# Fitting a minibinder to the loops of a DUF4275 protein

A tryptophan, its broad aromatic ring carried on a loop, marks the binding site on this DUF4275 family protein from an unclassified Exiguobacterium. Nearby loops add a proline, a phenylalanine, a histidine and several glutamates. An 86-residue minibinder faced this surface with two helices and a loop.

Target sequence: MEQLIRQLTFKRVGVTLVESGGRLLRERWRNTFLDEGRQVRPFLWEQLLESDVKGTKADDAFNRAKTWKCYLFFESSTDIAILDFSQSKLVKRSDFVVWESEYADLYIVDEHMTWTYVVPHEQEYGPYFIKRIKGEPK

Starting binder: MEYTVPEIEKIFFKRLKKYYEEAGFSQEEQRKAWSKISRQFREIREKMGFGNEMTIEEALEIFREVAKKNPNLAKALKKVEKELKQ

This is the structural model for those sequences.
């Protein structure tokens, strides 16, 4: 994670490591953004609700939506962080790409679970941006 | 013991990274190789009928198939396989 923190800090993203709560965060995120018919797929980013907002469009949507308090979590690590984008530069997929396998698939979600930005380790896929309004049908 | 696909990829790529570095691949080349290998692993896993959980030996079977078209993976995998047998 040290490399990821350096990349984000270069873009003026605030990073605060969090000791606990990752399981509850993942469960809330899964209930909000995953398609029930896709949960047989192995990676969380393969299970996402269908979205037309991907690639550079997802980067643009994320830059418009990012706030002072977003949660960061990973496919293959229990680590979580709080990200503060209030003073950040514009970001893009490459700012989140690291070779450390624990941190290579990552998920960013707002405090209220209204949107998520998802960066798979497979470069041919994503990034994805999904917006959900609470109570709206999947 | 069975592992999920993300756990398998974490186990194998953590070890493969060492041998790719020894072979002189840059971090960017390693990331591109991992992306390609991960995609091929998924395609072959599905074709061979493996589920989302498997043993290390089942995962090795899939990686051996991927390695048939990836000489650098084949070299690294031999070393990783020796490590996992110990």
């Amino acid at each position: 994670m040290e490399q990821l923190i350096r990349q984000l800090t270069f873009k003026r993203v605030g990073v605060t490591l969090v000791e606990s709560g990752g399981r509850l965060l993942r469960e809330r995120w899964r209930n909000t953004f995953l398609d029930e018919g896709r949960q047989v797929r192995p990676f969380l980013w393969e299970q996402l609700l269908e979205s037309d907002v991907k690639g550079t469009k997802a980067d643009d949507a994320f830059n418009r939506a990012k706030t002072w308090k977003c949660y960061l979590f990973f496919e293959s690590s229990t680590d979580i962080a709080i990200l503060d984008f209030s003073q950040s530069k514009l970001v893009k997929r490459s700012d989140f790409v690291v070779w450390e396998s624990e941190y290579a698939d990552l998920y960013i979600v707002d405090e209220h679970m209204t949107w998520t930005y998802v960066v798979p380790h497979e470069q041919e896929y994503g990034p994805y941006f999904i917006k959900r309004i609470k109570g709206e049908p999947k | 013991m069975e592992y999920t696909v993300p756990e398998i990829e974490k186990i194998f790529f953590k070890r493969l990274k060492k041998y790719y570095e020894e072979a002189g691949f840059s971090q960017e080349e390693q990331r591109k190789a991992w992306s390609k290998i991960s995609r091929q692993f998924r395609e072959i896993r599905e074709k061979m009928g493996f589920g989302n959980e498997m043993t290390i030996e089942e995962a090795l079977e899939i990686f051996r198939e991927v390695a048939k078209k990836n000489p650098n993976l084949a070299k690294a995998l031999k070393k990783v396989e020796k490590e996992l047998k110990q």

All structures and changes in binding described here were computed, and none was measured in the laboratory. Each trial made substitutions in the best binder so far, called the parent, and was compared with it.

## Around the target's Pro42

In trial 1, Pro6Ile with Asn52Leu likely lost to the parent on binding by a wide margin. Pro6, in the binder's first helix, had packed against the target's Pro42, Phe43 and Glu75. Asn52, in its loop, had touched Pro42 and hydrogen-bonded to the target's Val40 backbone, a bond leucine's side chain cannot make. The variant could not be placed reliably.

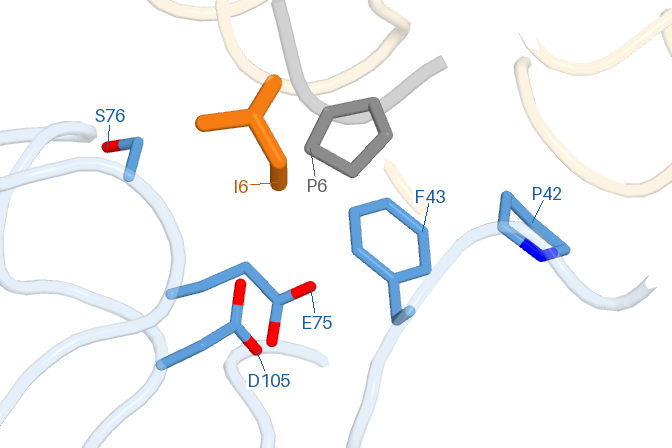
Pro6Ile beside the target's Pro42, Phe43 and Glu75, with the old side chain gray, the new one orange and target residues blue. Throughout, dashed lines are the polar contacts of just the one model drawn; a bond that most other predictions lack is treated as absent in the text.

Trial 2 paired Arg45Tyr with Asn52Leu, and the forecast was worse binding. Arg45, in the second helix, had only grazed the target's Pro42. No dependable pose emerged, and the recurrence of Asn52Leu cast suspicion on the lost hydrogen bond without isolating it.

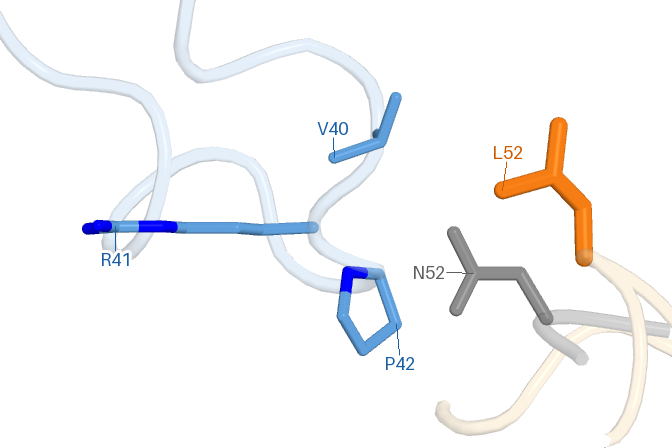
Asn52Leu, overlaid on the parent's pose, near the target's Val40, Arg41 and Pro42.

Trial 3 evaluated Pro6Arg with Asn52Lys, which greatly hurt predicted binding. Long, charged side chains replaced compact, neutral ones around the target's Pro42. They may have suited this largely nonpolar patch poorly, though the pose was too uncertain to tell.

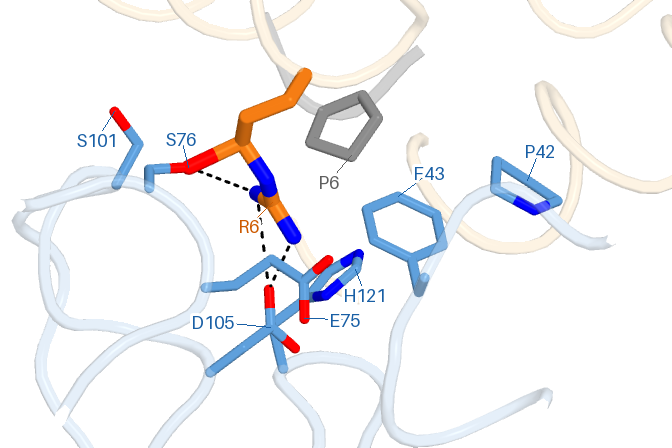
Pro6Arg near the target's Pro42, Phe43 and Glu75.

## The target's acidic loops

In trial 4, Lys10Met was predicted to be favorable for binding. Lys10, in the first helix, had hydrogen-bonded to the target's Ser76 backbone and packed on Glu102. Methionine gave up the bond and lay against the target's Ser101 and Glu102, while the binder's Trp34 lost contact with the target's Ala104. An uncharged chain may be easier to bury here, even beside a glutamate. This variant became the parent.

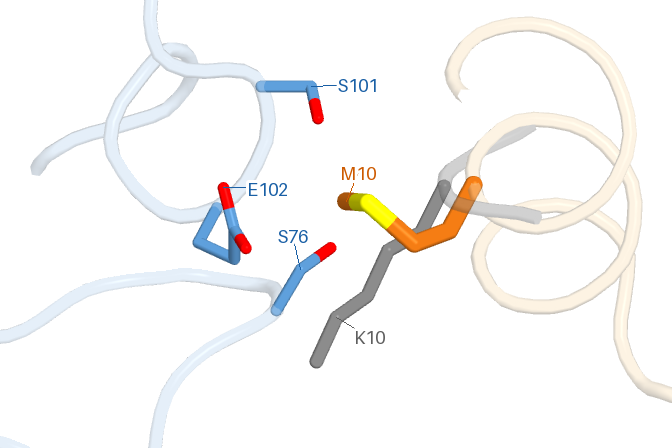
Lys10Met among the target's Ser76, Ser101 and Glu102.

Introduced in trial 5, Arg42Pro severely compromised the expected affinity. The binder's Arg42 had reached from the second helix to form a salt bridge with the target's Glu122 and a hydrogen bond with Tyr125. Proline can do neither and tends to break helices, which may explain why no convincing complex was found.

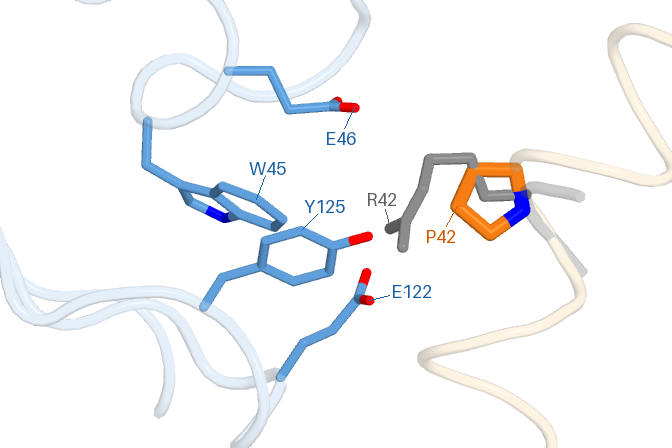
Arg42Pro, overlaid on the parent's pose, near the target's Glu46, Glu122 and Tyr125.

In trial 6, Lys17Glu with Arg42His likely fell far behind the parent on binding. Lys17, in the first helix, had rested on the target's Trp99. Glutamate brought negative charge toward an acidic site, while histidine lacked arginine's reach and dependable charge. Either could have left the pose unresolved.

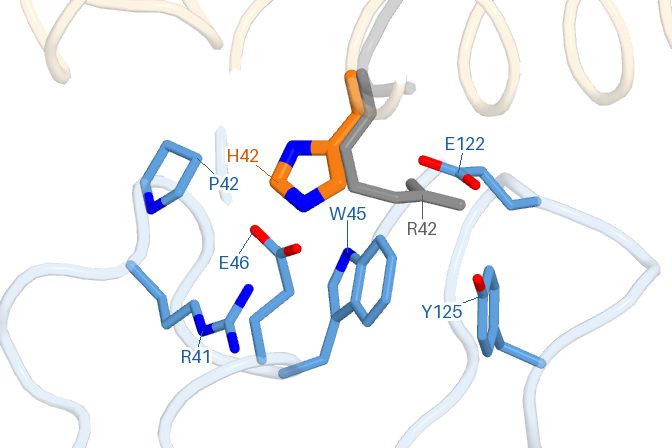
Arg42His near the target's Glu46, Glu122 and Tyr125.

## Along the binder's helices and loop

For Gln27His with Asn52Trp, in trial 7, the prediction was much worse binding. Gln27, in the second helix, had packed on the target's Trp99, and Asn52 had bonded to the Val40 backbone. Both gave way to rigid rings that may have fitted poorly, and the binder had no reliable placement.

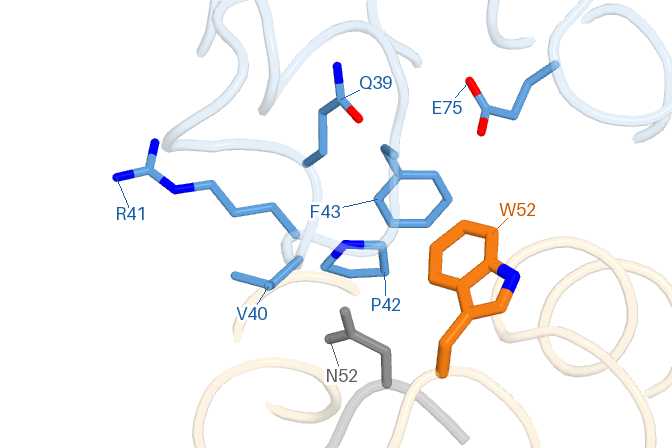
Asn52Trp near the target's Val40, Pro42 and Phe43.

Trial 8 assessed Val5Phe, which sharply reduced predicted binding. Val5, in the first helix, had packed against the target's Pro42 and Phe43. Phenylalanine is also hydrophobic but much larger, so crowding was a plausible cause, although no trustworthy pose was available to show it.

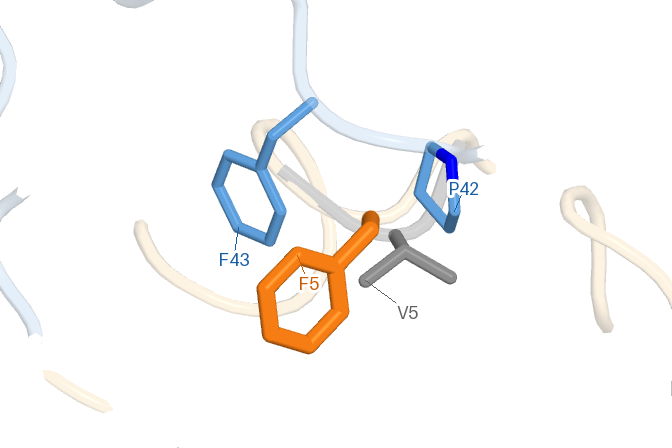
Val5Phe, overlaid on the parent's pose, beside the target's Pro42 and Phe43.

In trial 9, Ser35Arg was computed to be unfavorable for binding. Ser35, in the second helix, had touched the target's Gln123 and hydrogen-bonded to its backbone. The variant's position was uncertain, but so close an approach probably left little room for arginine, despite the acidic neighbors.

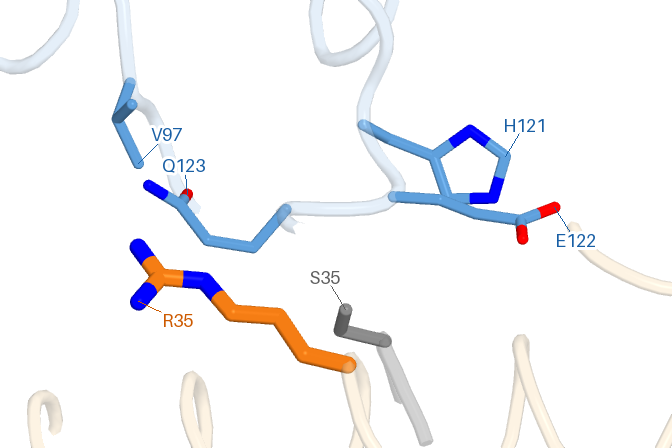
Ser35Arg near the target's His121, Glu122 and Gln123.

Lys17Arg and Arg39Asn, introduced in trial 10, gave a far weaker predicted affinity. The first kept a positive charge at the position facing the target's Trp99. The second removed the charge with which Arg39, in the second helix, had paired with the target's Glu124. Without a credible pose, neither could be singled out.

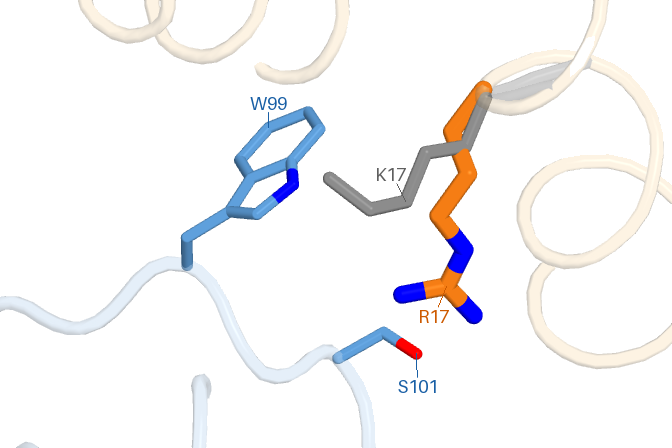
Lys17Arg, overlaid on the parent's pose, near the target's Trp99 and Ser101.

In trial 11, Lys17Met with Gln27Leu likely lost to the parent on binding. Leu27 packed on the target's Trp99 as glutamine had, but Met17 did not keep lysine's hold on it. Packing also lapsed between the binder's Lys14 and the target's Glu102, and between the binder's Arg31 and the target's Val97. Extra hydrophobicity around the tryptophan was apparently not enough.

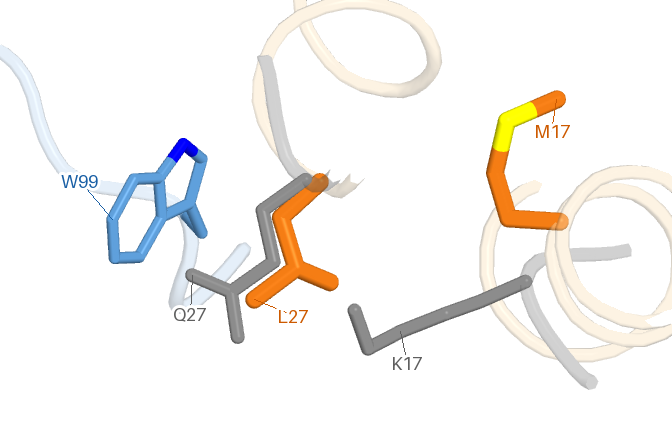
Gln27Leu and Lys17Met around the target's Trp99.

For Arg39Pro, in trial 12, the forecast was far poorer binding. Proline removed the side chain that bridged to the target's Glu124 and probably disturbed the second helix as well. No firm pose was obtained.

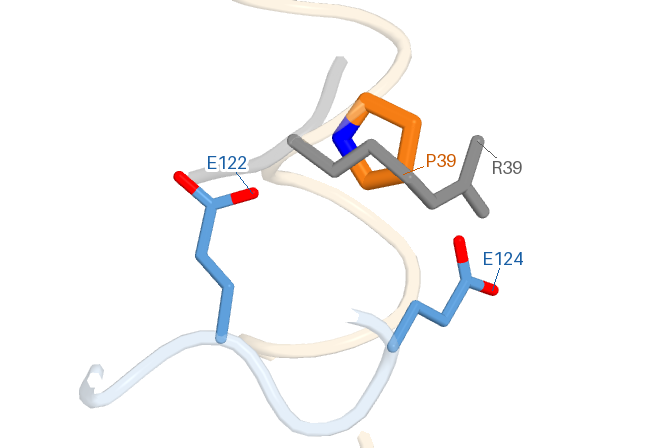
Arg39Pro, overlaid on the parent's pose, near the target's Glu122 and Glu124.

Trial 13 evaluated Lys17Arg with Ser35Lys, which badly hurt modelled binding. Arginine again replaced the lysine on the target's Trp99, and another long side chain replaced the serine bonded to the Gln123 backbone. The unresolved complex was consistent with crowding at position 35, though Arg17 may have contributed.

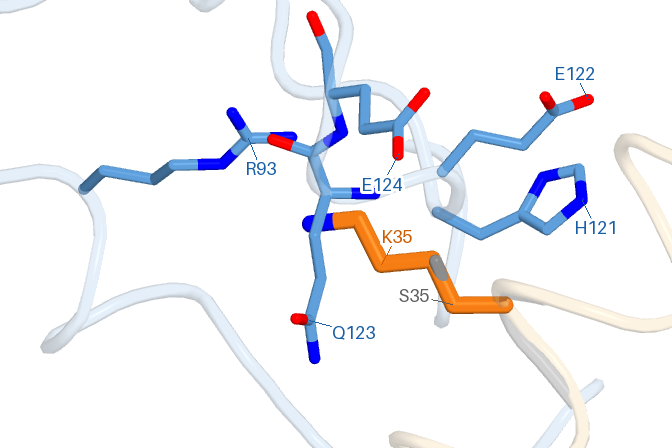
Ser35Lys, overlaid on the parent's pose, near the target's Glu122, Gln123 and Glu124.

In trial 14, Pro6Ile with Lys32Glu was predicted to be strongly unfavorable for binding and yielded no dependable pose. Lys32, in the second helix, had merely brushed the target's Gln123, whereas Pro6 had nestled against Pro42, Phe43 and Glu75. That made Pro6Ile the likelier cause, although the charge reversal could also have mattered.

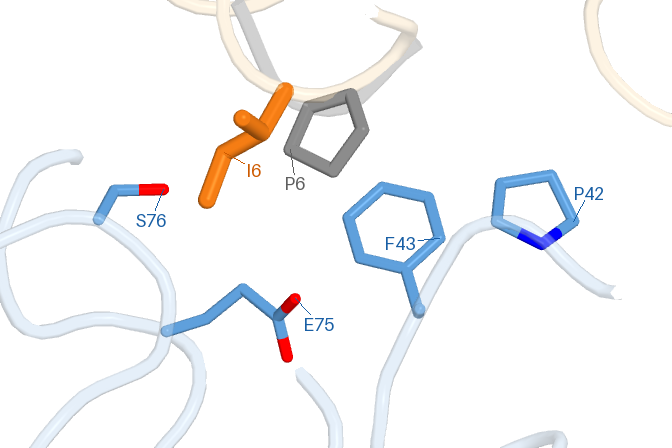
Pro6Ile, overlaid on the parent's pose, beside the target's Pro42, Phe43 and Glu75.

## Around the target's Trp99 and His121

Introduced in trial 15, Glu9His and Arg31Asn greatly improved the predicted affinity. His9, in the first helix, kept glutamate's packing on the target's Phe43 but lost its hydrogen bond to His121. Asn31, in the second helix, kept arginine's contact with the target's Trp99 but not with Val97. These losses did not explain the gain, though removing an acid near an acidic surface may have helped. Both substitutions were carried forward.

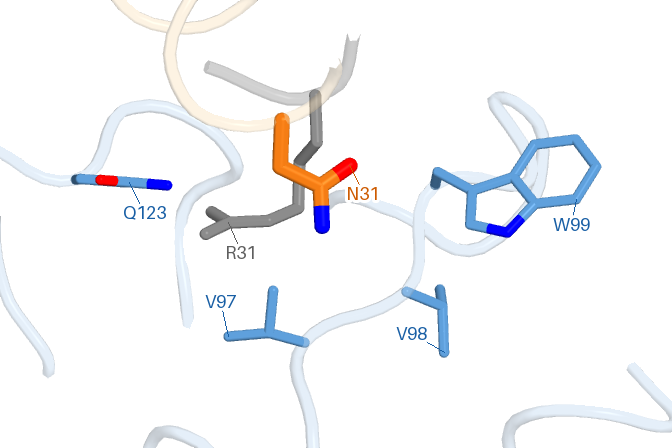
Arg31Asn near the target's Val97, Val98 and Trp99.

In trial 16, Lys14Tyr with Asn31Gln likely trailed the new parent on binding. Lys14, in the first helix, had packed and formed a salt bridge with the target's Glu102, whereas tyrosine found no stable partner. Gln31 still touched the target's Trp99, so the lost charge pair was the more evident explanation.

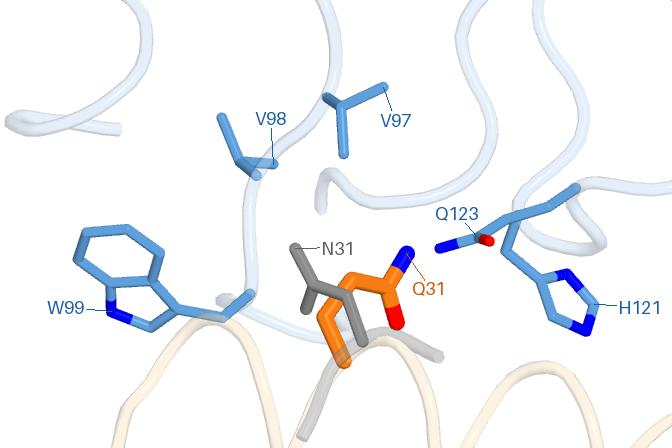
Asn31Gln near the target's Val97, Val98 and Trp99.

For Pro6Gln with Gln27Met, in trial 17, the prediction was much weaker binding. A flexible polar chain replaced the proline against the target's Pro42 and Phe43, and methionine replaced the glutamine on Trp99. As with the earlier replacements of Pro6, the binder could not be positioned with confidence.

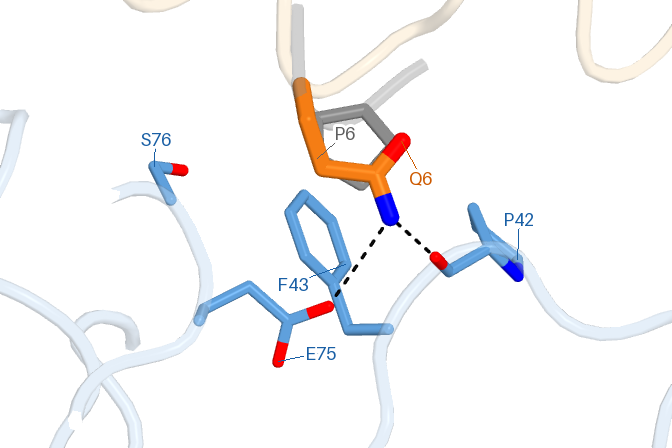
Pro6Gln near the target's Pro42, Phe43 and Glu75.

Trial 18 assessed Asn31Met with Ser38Met, which greatly hurt computed binding. Met31 kept contact with the target's Trp99 and added Val97, and the binder's Arg42 gained packing on the target's Tyr125. However, Ser38, in the second helix, had hydrogen-bonded to the target's His121 and Glu122, whereas Met38 only leaned on His121. The added packing apparently could not replace those bonds.

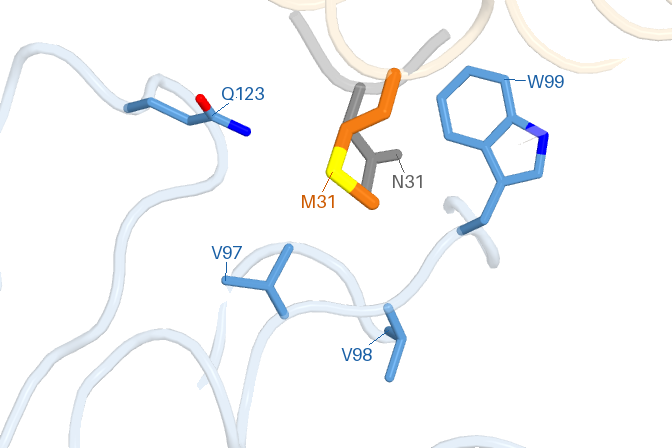
Asn31Met near the target's Val97, Val98 and Trp99.

In trial 19, Gln30Ile with Arg39Lys was predicted to be favorable for binding. Position 30, in the second helix, had no lasting target contact in either parent or variant. Lys39 preserved the salt bridge to the target's Glu124 and also packed against it. The binder's Lys17 gained a hydrogen bond to the target's Trp99 backbone, while its Arg42 lost the bond to Tyr125. Both substitutions were kept, their separate effects unknown.

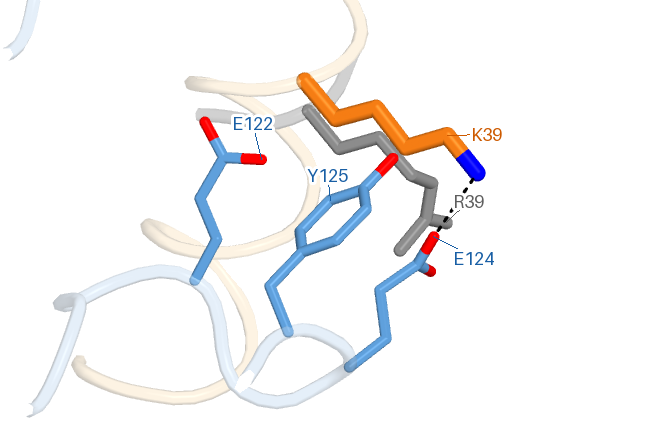
Arg39Lys near the target's Glu122, Glu124 and Tyr125.

## The interface as a whole

The best design came from trial 19 and carried Glu9His, Lys10Met, Gln30Ile, Arg31Asn and Arg39Lys. It was predicted to bind far better than the starting binder, with a confidently modelled interface.

Final binder: MEYTVPEIHMIFFKRLKKYYEEAGFSQEEINKAWSKISKQFREIREKMGFGNEMTIEEALEIFREVAKKNPNLAKALKKVEKELKQ

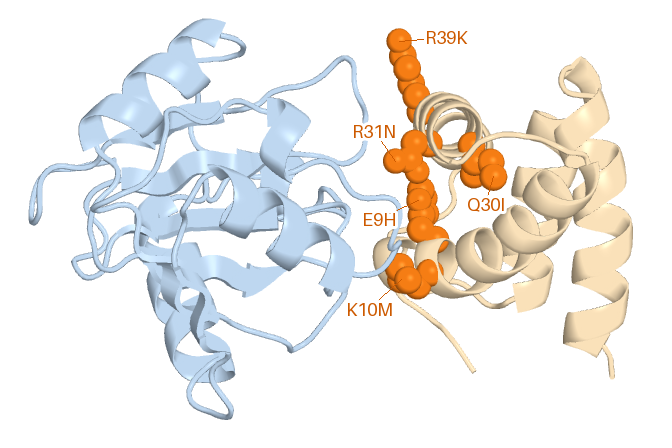
The final complex, with the target pale blue, the binder pale orange and side chains that differ from the start shown as orange spheres.

The predictions favored compact binder residues, Val5 and Pro6, against the target's Pro42 and Phe43, with His9 on Phe43 and Asn52 bonding to the Val40 backbone. They favored uncharged Met10 against the target's Ser101 and Glu102. Around the target's Trp99, the best design used the binder's Lys17, Gln27 and Asn31, the last also bonding to the Val98 backbone.

Along the target's loop from His121 to Glu124, the predictions favored small hydrogen-bonding serines at binder positions 35 and 38. Positive charge belonged where it met a partner: the binder's Lys14 with Glu102, Lys39 with Glu124, and Arg42 with Glu46 and Glu122. The changes to avoid were proline at 39 or 42, bulk at 5 or 35 and, on the less direct evidence of paired substitutions, replacement of Pro6, Ser38 or Asn52 or loss of those salt bridges.